The target is a bacteriocin immunity protein from Lacticaseibacillus.

Target sequence: MDISKKLSEQQQSVSDLIHELYNCLAQADDPKTKDIRESLMRAYQHIGQRDPVVVANKLANYLHFTGYNEKIKFTESELELITQISQIGQHAGLNGSYRAWYGDKSQF

Starting nanobody, numbered sequentially along its chain: QVQLVESGGALVQPGGSLRLSCAASGRTFSISTMRWYRQAPGKEREWVAYIPRGIFPPLYEDSVKGRFTISRDDARNTVYLQMNSLKPEDTAVYYCAAVDLAGGIRTYYWGQGTQVTVSS

In silico complex, binder last:
């Protein structure tokens, strides 16, 4: 038998940030954030099969790029969540292991 | 502060079912996720199930998937763990945990645990 997969502390931490950011954005129901909300859900659904630091890095890059391009004004609470995702993801950036997927929600 | 109280632990036979409850009180509107953990004698505490608020689906540890169901009733501030097809390996103290994400700062709260024993 393969060793049972266990949702790591980091996977749980990233999952916490993902669904709370989604809930904040969904409450505002701004159509500009529809693609972001879909990407957050996809990242959550796949978290168990992925490196949470890499997921956080890709999400942070995507959120910053898309927020700028779509001129989205995130609330203070949303910015705090995005900052925490970015802080987790900064460790992945030191490896150069991900490339210019900015704005591409399929990477999730 | 959030206070958590588990209940529903009992002695059951293999193949039986049991429903655990975890009642939350205090500052419950900021609870982001509710979780179940378990600790068997001589083992480390292990994650069992995870349920966020909102429309996100729950997550399960592989050994309980298909047998256990986590659910939450936000109106009652209560989370449940329905345990079916119980095995002797499920014997443990079951702990409820809540994650409070007020302002993006994660704080953990733990219950005192409830004993589940599956007789062999």

Nothing here is measured in a lab: every structure and every outcome is a computed prediction.

## Step 1: Position 106

What happens when the binder's CDR3 takes the edit arginine 106 to phenylalanine?

Result: The design ranks worse, and the starting nanobody remains the incumbent, the best design so far. Arg106 forms a salt bridge with target Asp16 and hydrogen-bonds to target Ser13. A phenyl ring can do neither, which probably explains the drop, although the variant cannot be placed reliably enough to read its contacts.

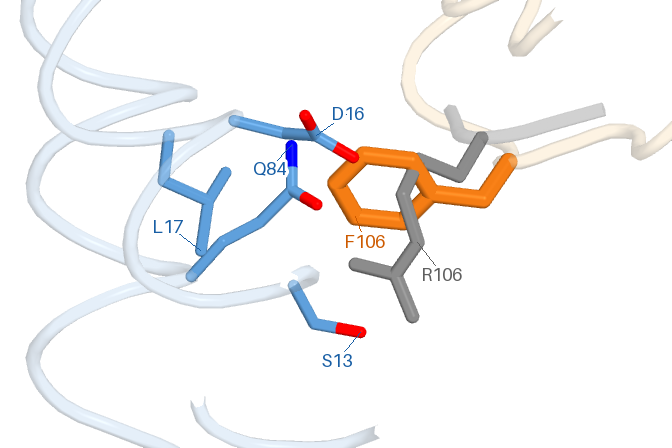
Arginine 106 (gray, old) to phenylalanine (orange, new), with target Ser13, Asp16, Leu17 and Gln84 in blue. Throughout, dashed lines are the polar contacts of just the one model drawn; the discussion ignores those that don't recur across predictions.

## Step 2: Position 55

How does isoleucine 55 to proline, in CDR2, fare?

Result: It ranks about the same, so the incumbent stays. Ile55 lies against target Tyr22 and Met41, while proline reaches only Tyr22. The contact with Met41 from this position seems to count for little.

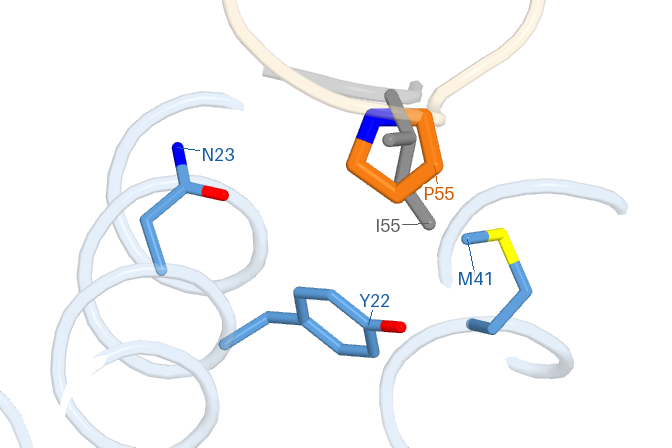
Isoleucine 55 to proline, beside target Tyr22, Asn23 and Met41.

## Step 3: Positions 56 and 101

What comes of pairing phenylalanine 56 to serine in CDR2 with leucine 101 to tyrosine in CDR3?

Result: The pair gives a far poorer predicted binder and is dropped. Phe56 nestles among target Ile18, His19, Tyr22, Met41 and Tyr44, and Leu101 touches target Asp16 and Glu20. The variant has no dependable placement. Serine would leave that largely hydrophobic patch uncovered, a plausible cause, but this step cannot separate the two edits.

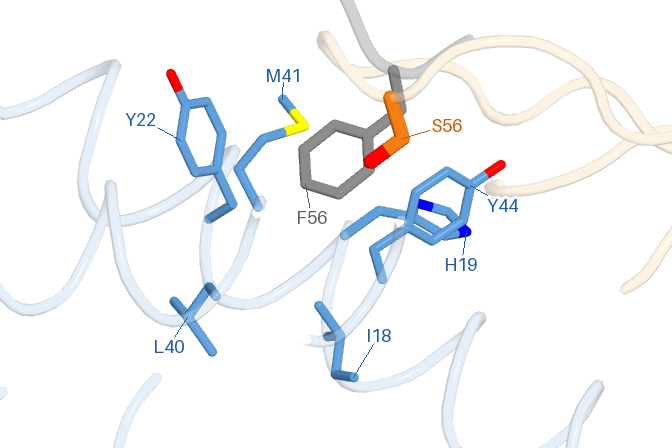
Phenylalanine 56 to serine, laid onto the earlier pose, among target Ile18, His19, Tyr22, Met41 and Tyr44.

## Step 4: Position 59

What does leucine 59 to glutamine do in CDR2?

Result: The modelled interaction gets stronger, and Gln59 joins the incumbent. Leucine rests against target Leu7 and Tyr44. Glutamine keeps the Tyr44 contact and hydrogen-bonds to target Gln11 and Ser15. Its amide appears to satisfy polar groups to which a hydrocarbon side chain offers nothing.

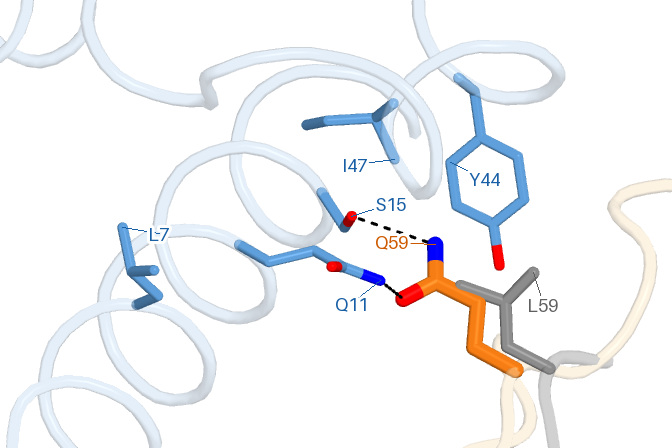
Leucine 59 to glutamine, with target Leu7, Gln11, Ser15 and Tyr44.

## Step 5: Positions 56 and 59

How does CDR2 respond to phenylalanine 56 to valine together with glutamine 59 to serine?

Result: The design ranks far worse, and neither edit is kept. Its position on the target is uncertain. Valine is hydrophobic but probably too small to span the patch under Phe56, and serine may be too short to reach target Gln11 and Ser15. Either edit, or both, could be responsible.

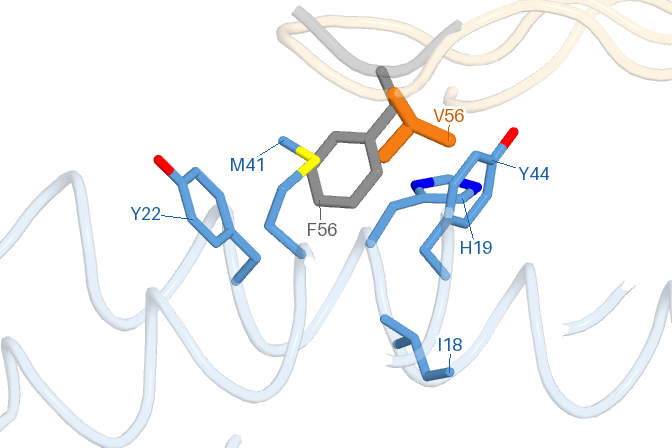
Phenylalanine 56 to valine, superimposed on the earlier pose, near target His19, Tyr22, Met41 and Tyr44.

## Step 6: Position 57

What follows from proline 57 to lysine, also in CDR2?

Result: The modelled interaction gets much weaker, so proline stays. The backbone hydrogen bond to target Tyr44 survives, but the packing against that residue is gone. Nearby, binder Tyr50 loses packing with target Gln12 and Asp16, and binder Gln59 loses its bond to target Gln11, though new bonds form elsewhere. Proline's rigid ring may both cover Tyr44 and hold the loop in shape.

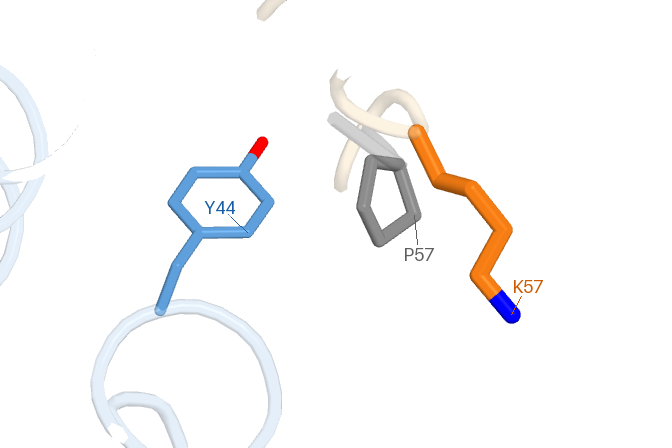
Proline 57 to lysine, next to target Tyr44.

## Step 7: Positions 32 and 53

Where does a design land with serine 32 to tyrosine in CDR1 and arginine 53 to serine in CDR2?

Result: It ranks worse, leaving the incumbent unchanged. Both original residues engage target Glu20, Ser32 by a hydrogen bond and Arg53 by a salt bridge. Tyr32 finds no lasting partner, and Ser53 bonds to target His19 instead. Letting go of Glu20 is a likely cost, but each edit's share is unknown.

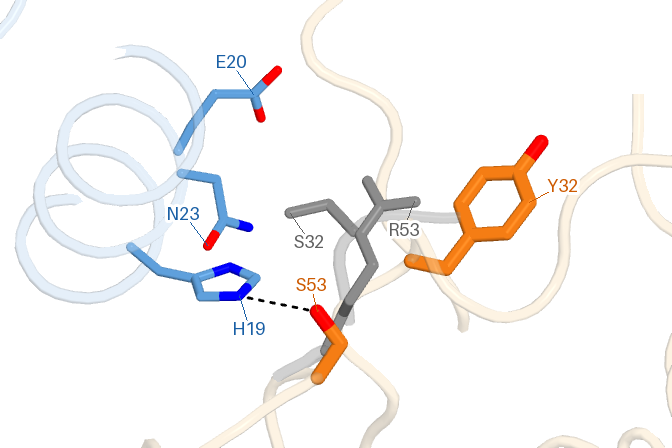
Serine 32 to tyrosine and arginine 53 to serine, with target His19, Glu20 and Asn23.

## Step 8: Position 59

What is the effect of a positive charge in CDR2, from glutamine 59 to lysine?

Result: This is a far poorer predicted binder, and glutamine stays. Lysine lies along target Leu7 and Tyr44 and bonds to the Tyr44 backbone, but the bonds to target Gln11 and Ser15 vanish. So does a salt bridge from binder Glu44 to target Lys5. Polarity alone seems insufficient: an amide both donates and accepts hydrogen bonds, whereas lysine's tip only donates.

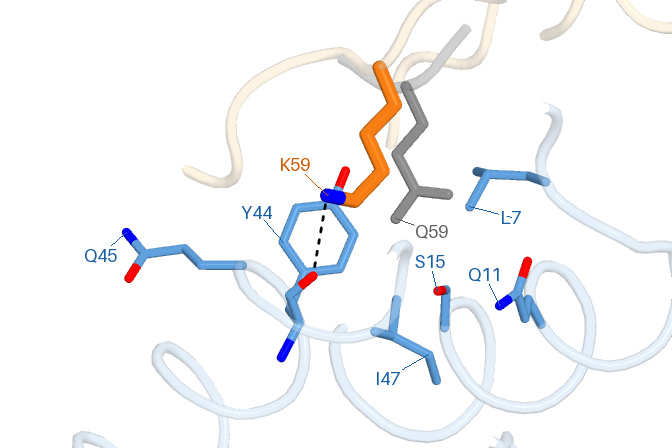
Glutamine 59 to lysine, among target Leu7, Gln11, Ser15 and Tyr44.

## Step 9: Position 52

How does the CDR2 edit proline 52 to leucine turn out?

Result: It ranks far worse and is discarded. Pro52 sits against target His19 and Tyr44, while the leucine variant yields no trustworthy arrangement. The larger side chain may crowd this spot, or the loop may depend on proline's restricted backbone.

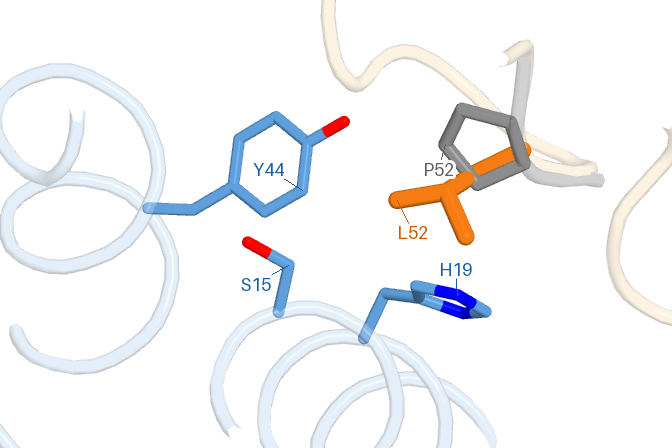
Proline 52 to leucine, laid onto the earlier pose, with target Ser15, His19 and Tyr44.

## Step 10: Positions 33 and 101

What happens with threonine 33 to serine in CDR1 plus leucine 101 to tyrosine in CDR3?

Result: The design is a better predicted binder, and both edits enter the incumbent. Position 33 trades packing against target His19 for a hydrogen bond to target Asp16. Where Leu101 touches target Asp16 and Glu20, Tyr101 reaches Leu17, Leu81 and Gln84, hydrogen-bonding to the last. Binder Ser32 also gains bonds to target His19. Neither edit can claim the gain alone, but Tyr101 being acceptable here points to the loss of Phe56 as the trouble in step 3.

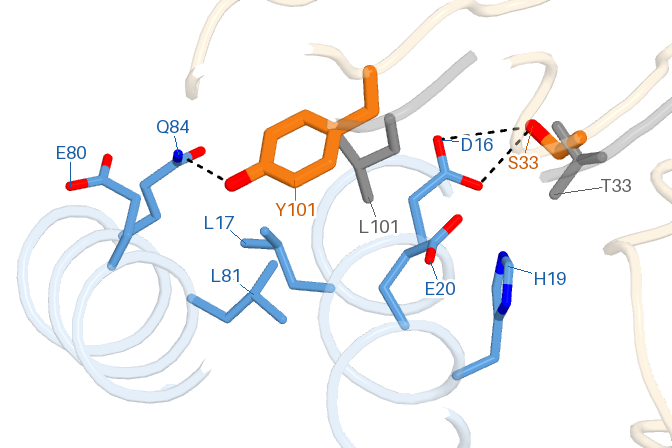
Threonine 33 to serine and leucine 101 to tyrosine, with target Asp16, Leu17, His19, Leu81 and Gln84.

## Step 11: Position 33

What about serine 33 to tyrosine, in CDR1?

Result: The modelled interaction gets far weaker, so Ser33 is retained. Its small hydroxyl side chain bonds to target Asp16. Tyrosine carries a hydroxyl too, but at the far end of a bulky ring that probably does not fit. No reliable pose is available to confirm this.

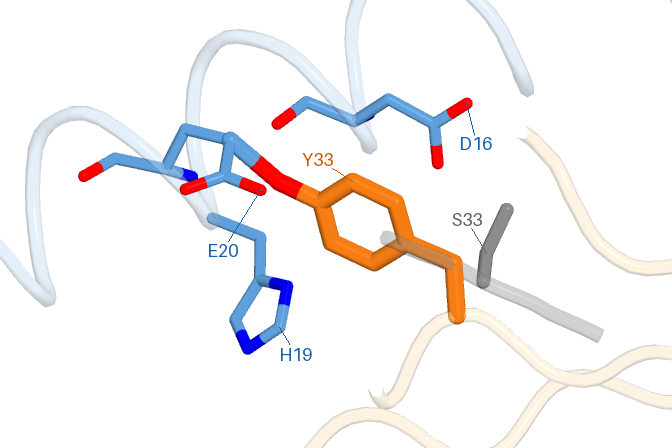
Serine 33 to tyrosine, near target Asp16, His19 and Glu20.

## Step 12: Positions 59 and 104

How do glutamine 59 to phenylalanine in CDR2 and glycine 104 to histidine in CDR3 perform together?

Result: They rank far worse, and the incumbent holds. Phe59 contacts target Tyr44 and Ile47 but gives up glutamine's bonds to target Gln11, Ser15 and Tyr44. His104 touches and bonds to target Glu80, replacing glycine's backbone bond to target Gln84. Losing the amide fits the earlier results at position 59, though the histidine may contribute too.

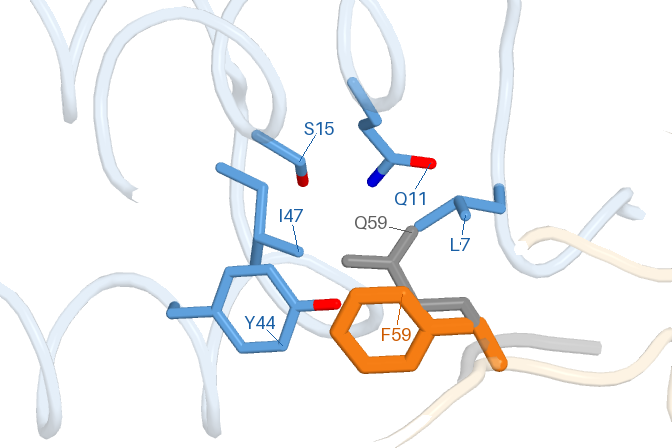
Glutamine 59 to phenylalanine, with target Gln11, Ser15, Tyr44 and Ile47.

## Step 13: Position 101

What does a smaller ring do in CDR3, with tyrosine 101 to histidine?

Result: The design ranks better and becomes the incumbent. Histidine leaves tyrosine's partners, target Leu17, Leu81 and Gln84, to lie against target Glu20 and hydrogen-bond to it. Binder Arg106 gains a salt bridge to Glu20 and a bond to Gln84. Closer engagement of this acidic residue appears to outweigh the lost hydrophobic packing, including some by binder Ile55 and Phe56.

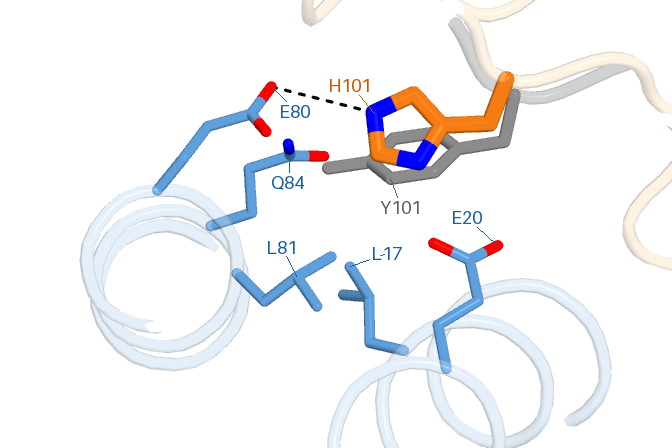
Tyrosine 101 to histidine, beside target Leu17, Glu20, Leu81 and Gln84.

## Step 14: Position 53

How does the CDR2 edit arginine 53 to serine fare on its own?

Result: The ranking is essentially unchanged, and Arg53 stays. In this incumbent, position 53 bonds to target His19 and Asn23 through its backbone, which serine does as well. That casts suspicion on Tyr32 in step 7 without settling the matter, because Arg53 has a salt bridge to lose in that earlier design.

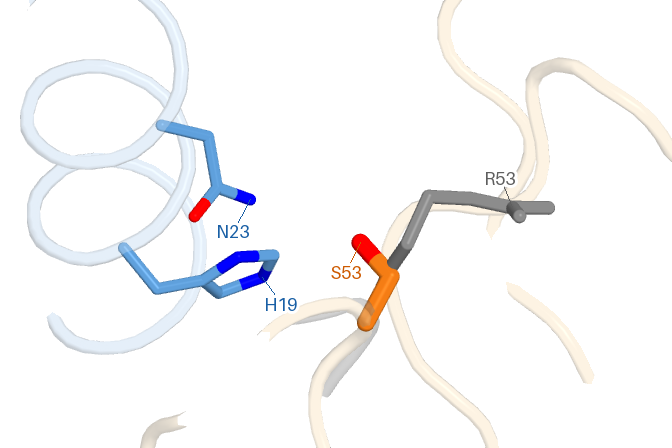
Arginine 53 to serine, with target His19 and Asn23.

## Step 15: Position 35

What happens when CDR1 swaps one positive residue for another, arginine 35 to lysine?

Result: A far poorer predicted binder emerges, and arginine is kept. Lysine preserves the packing and hydrogen bond with target Gln12 but misses the salt bridge to target Asp16, even as binder Arg106 picks one up. The reach and flat, forked tip of arginine seem to matter beyond its charge.

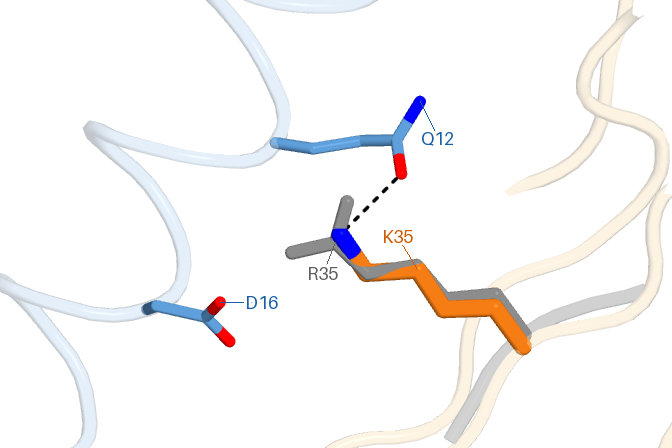
Arginine 35 to lysine, next to target Gln12 and Asp16.

## Step 16: Positions 50 and 53

What do tyrosine 50 to aspartate and arginine 53 to tryptophan do in CDR2?

Result: The modelled interaction gets much weaker, and both edits are dropped. Tyr50 lies across target Gln12, Ser15, Asp16 and Tyr44, bonding to both the backbone and side chain of Asp16. Aspartate would remove that ring and put a negative charge near another. This is the likelier cause, but the variant's placement is uncertain and Trp53 cannot be cleared.

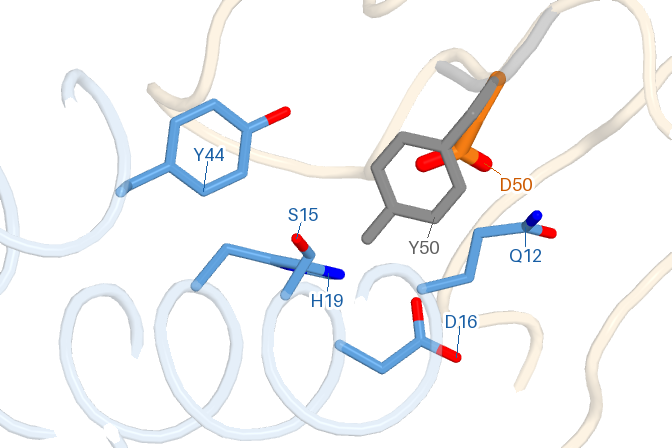
Tyrosine 50 to aspartate, overlaid on the earlier pose, with target Gln12, Ser15, Asp16 and Tyr44.

## Step 17: Position 59

With other positions now changed, how does glutamine 59 to leucine, a return to the starting CDR2 residue, compare?

Result: It ranks far worse, so Gln59 remains. Leucine again touches target Leu7 and Tyr44, and the hydrogen bonds to target Gln11, Ser15 and Tyr44 disappear. New framework contacts with target Lys6 and Glu9 evidently do not compensate. The reversal supports the reading of step 4, that this site favors an amide.

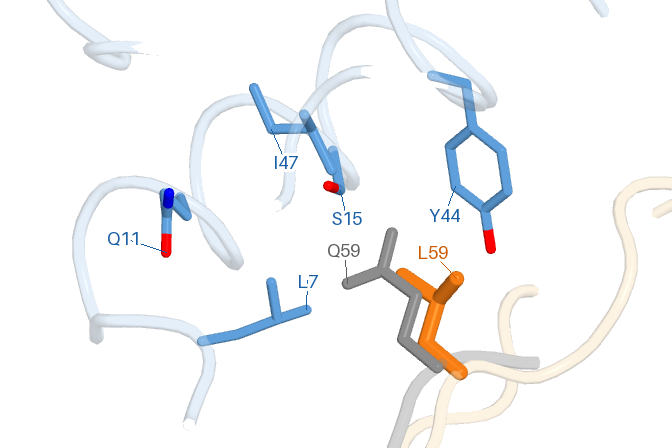
Glutamine 59 to leucine, among target Leu7, Gln11, Ser15 and Tyr44.

## Step 18: Position 35

What comes of a hydrophobic side chain in CDR1, with arginine 35 to leucine?

Result: The design is a much poorer predicted binder and is set aside. Leucine still touches target Gln12 but forms neither the hydrogen bond to it nor the salt bridge to target Asp16. Binder Tyr37 also loses its bond to Gln12. Lysine and leucine both lack the bridge from position 35, which suggests it is an important anchor.

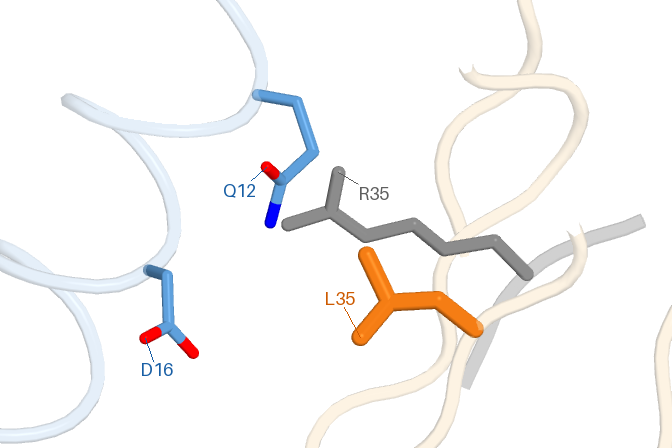
Arginine 35 to leucine, with target Gln12 and Asp16.

## The final design

The overall best is the incumbent from step 13, which ranks far better than the start and has a confidently predicted interface. Its net edits are threonine 33 to serine, leucine 59 to glutamine and leucine 101 to histidine.

Final sequence: QVQLVESGGALVQPGGSLRLSCAASGRTFSISSMRWYRQAPGKEREWVAYIPRGIFPPQYEDSVKGRFTISRDDARNTVYLQMNSLKPEDTAVYYCAAVDHAGGIRTYYWGQGTQVTVSS

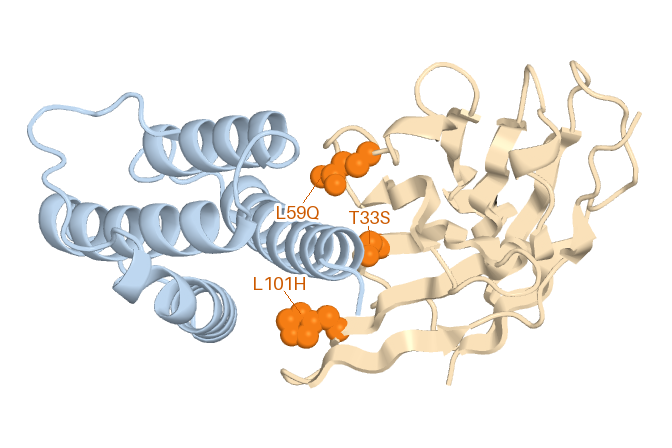
The whole final complex, with the target pale blue, the binder pale orange and side chains that differ from the start as orange spheres.

## What this target wants

The predictions favor well-placed polar partners along the target helix that carries Gln11, Gln12, Ser15, Asp16 and Glu20. On the binder, that means arginine at 35 for Gln12 and Asp16, glutamine at 59 for Gln11 and Ser15, and histidine at 101 with arginine at 106 for Glu20. Small hydroxyl side chains seem to suit 32 and 33, though part of that evidence comes from paired edits.

Around target His19, Tyr22, Met41 and Tyr44, the predictions favor rings. These are the binder's prolines at 52 and 57 and, judging only from paired edits, its Phe56 and Tyr50. Binder positions 53 and 55 are more forgiving, accepting serine and proline respectively.

The predictions disfavor bulk at binder position 33, replacing Pro52 or Pro57, and leucine or lysine at 59. Shrinking Phe56 and placing an acid near target Asp16 are probably costly too. Even a conservative swap deserves caution, since lysine at 35 keeps the charge yet leaves the modelled interaction far weaker.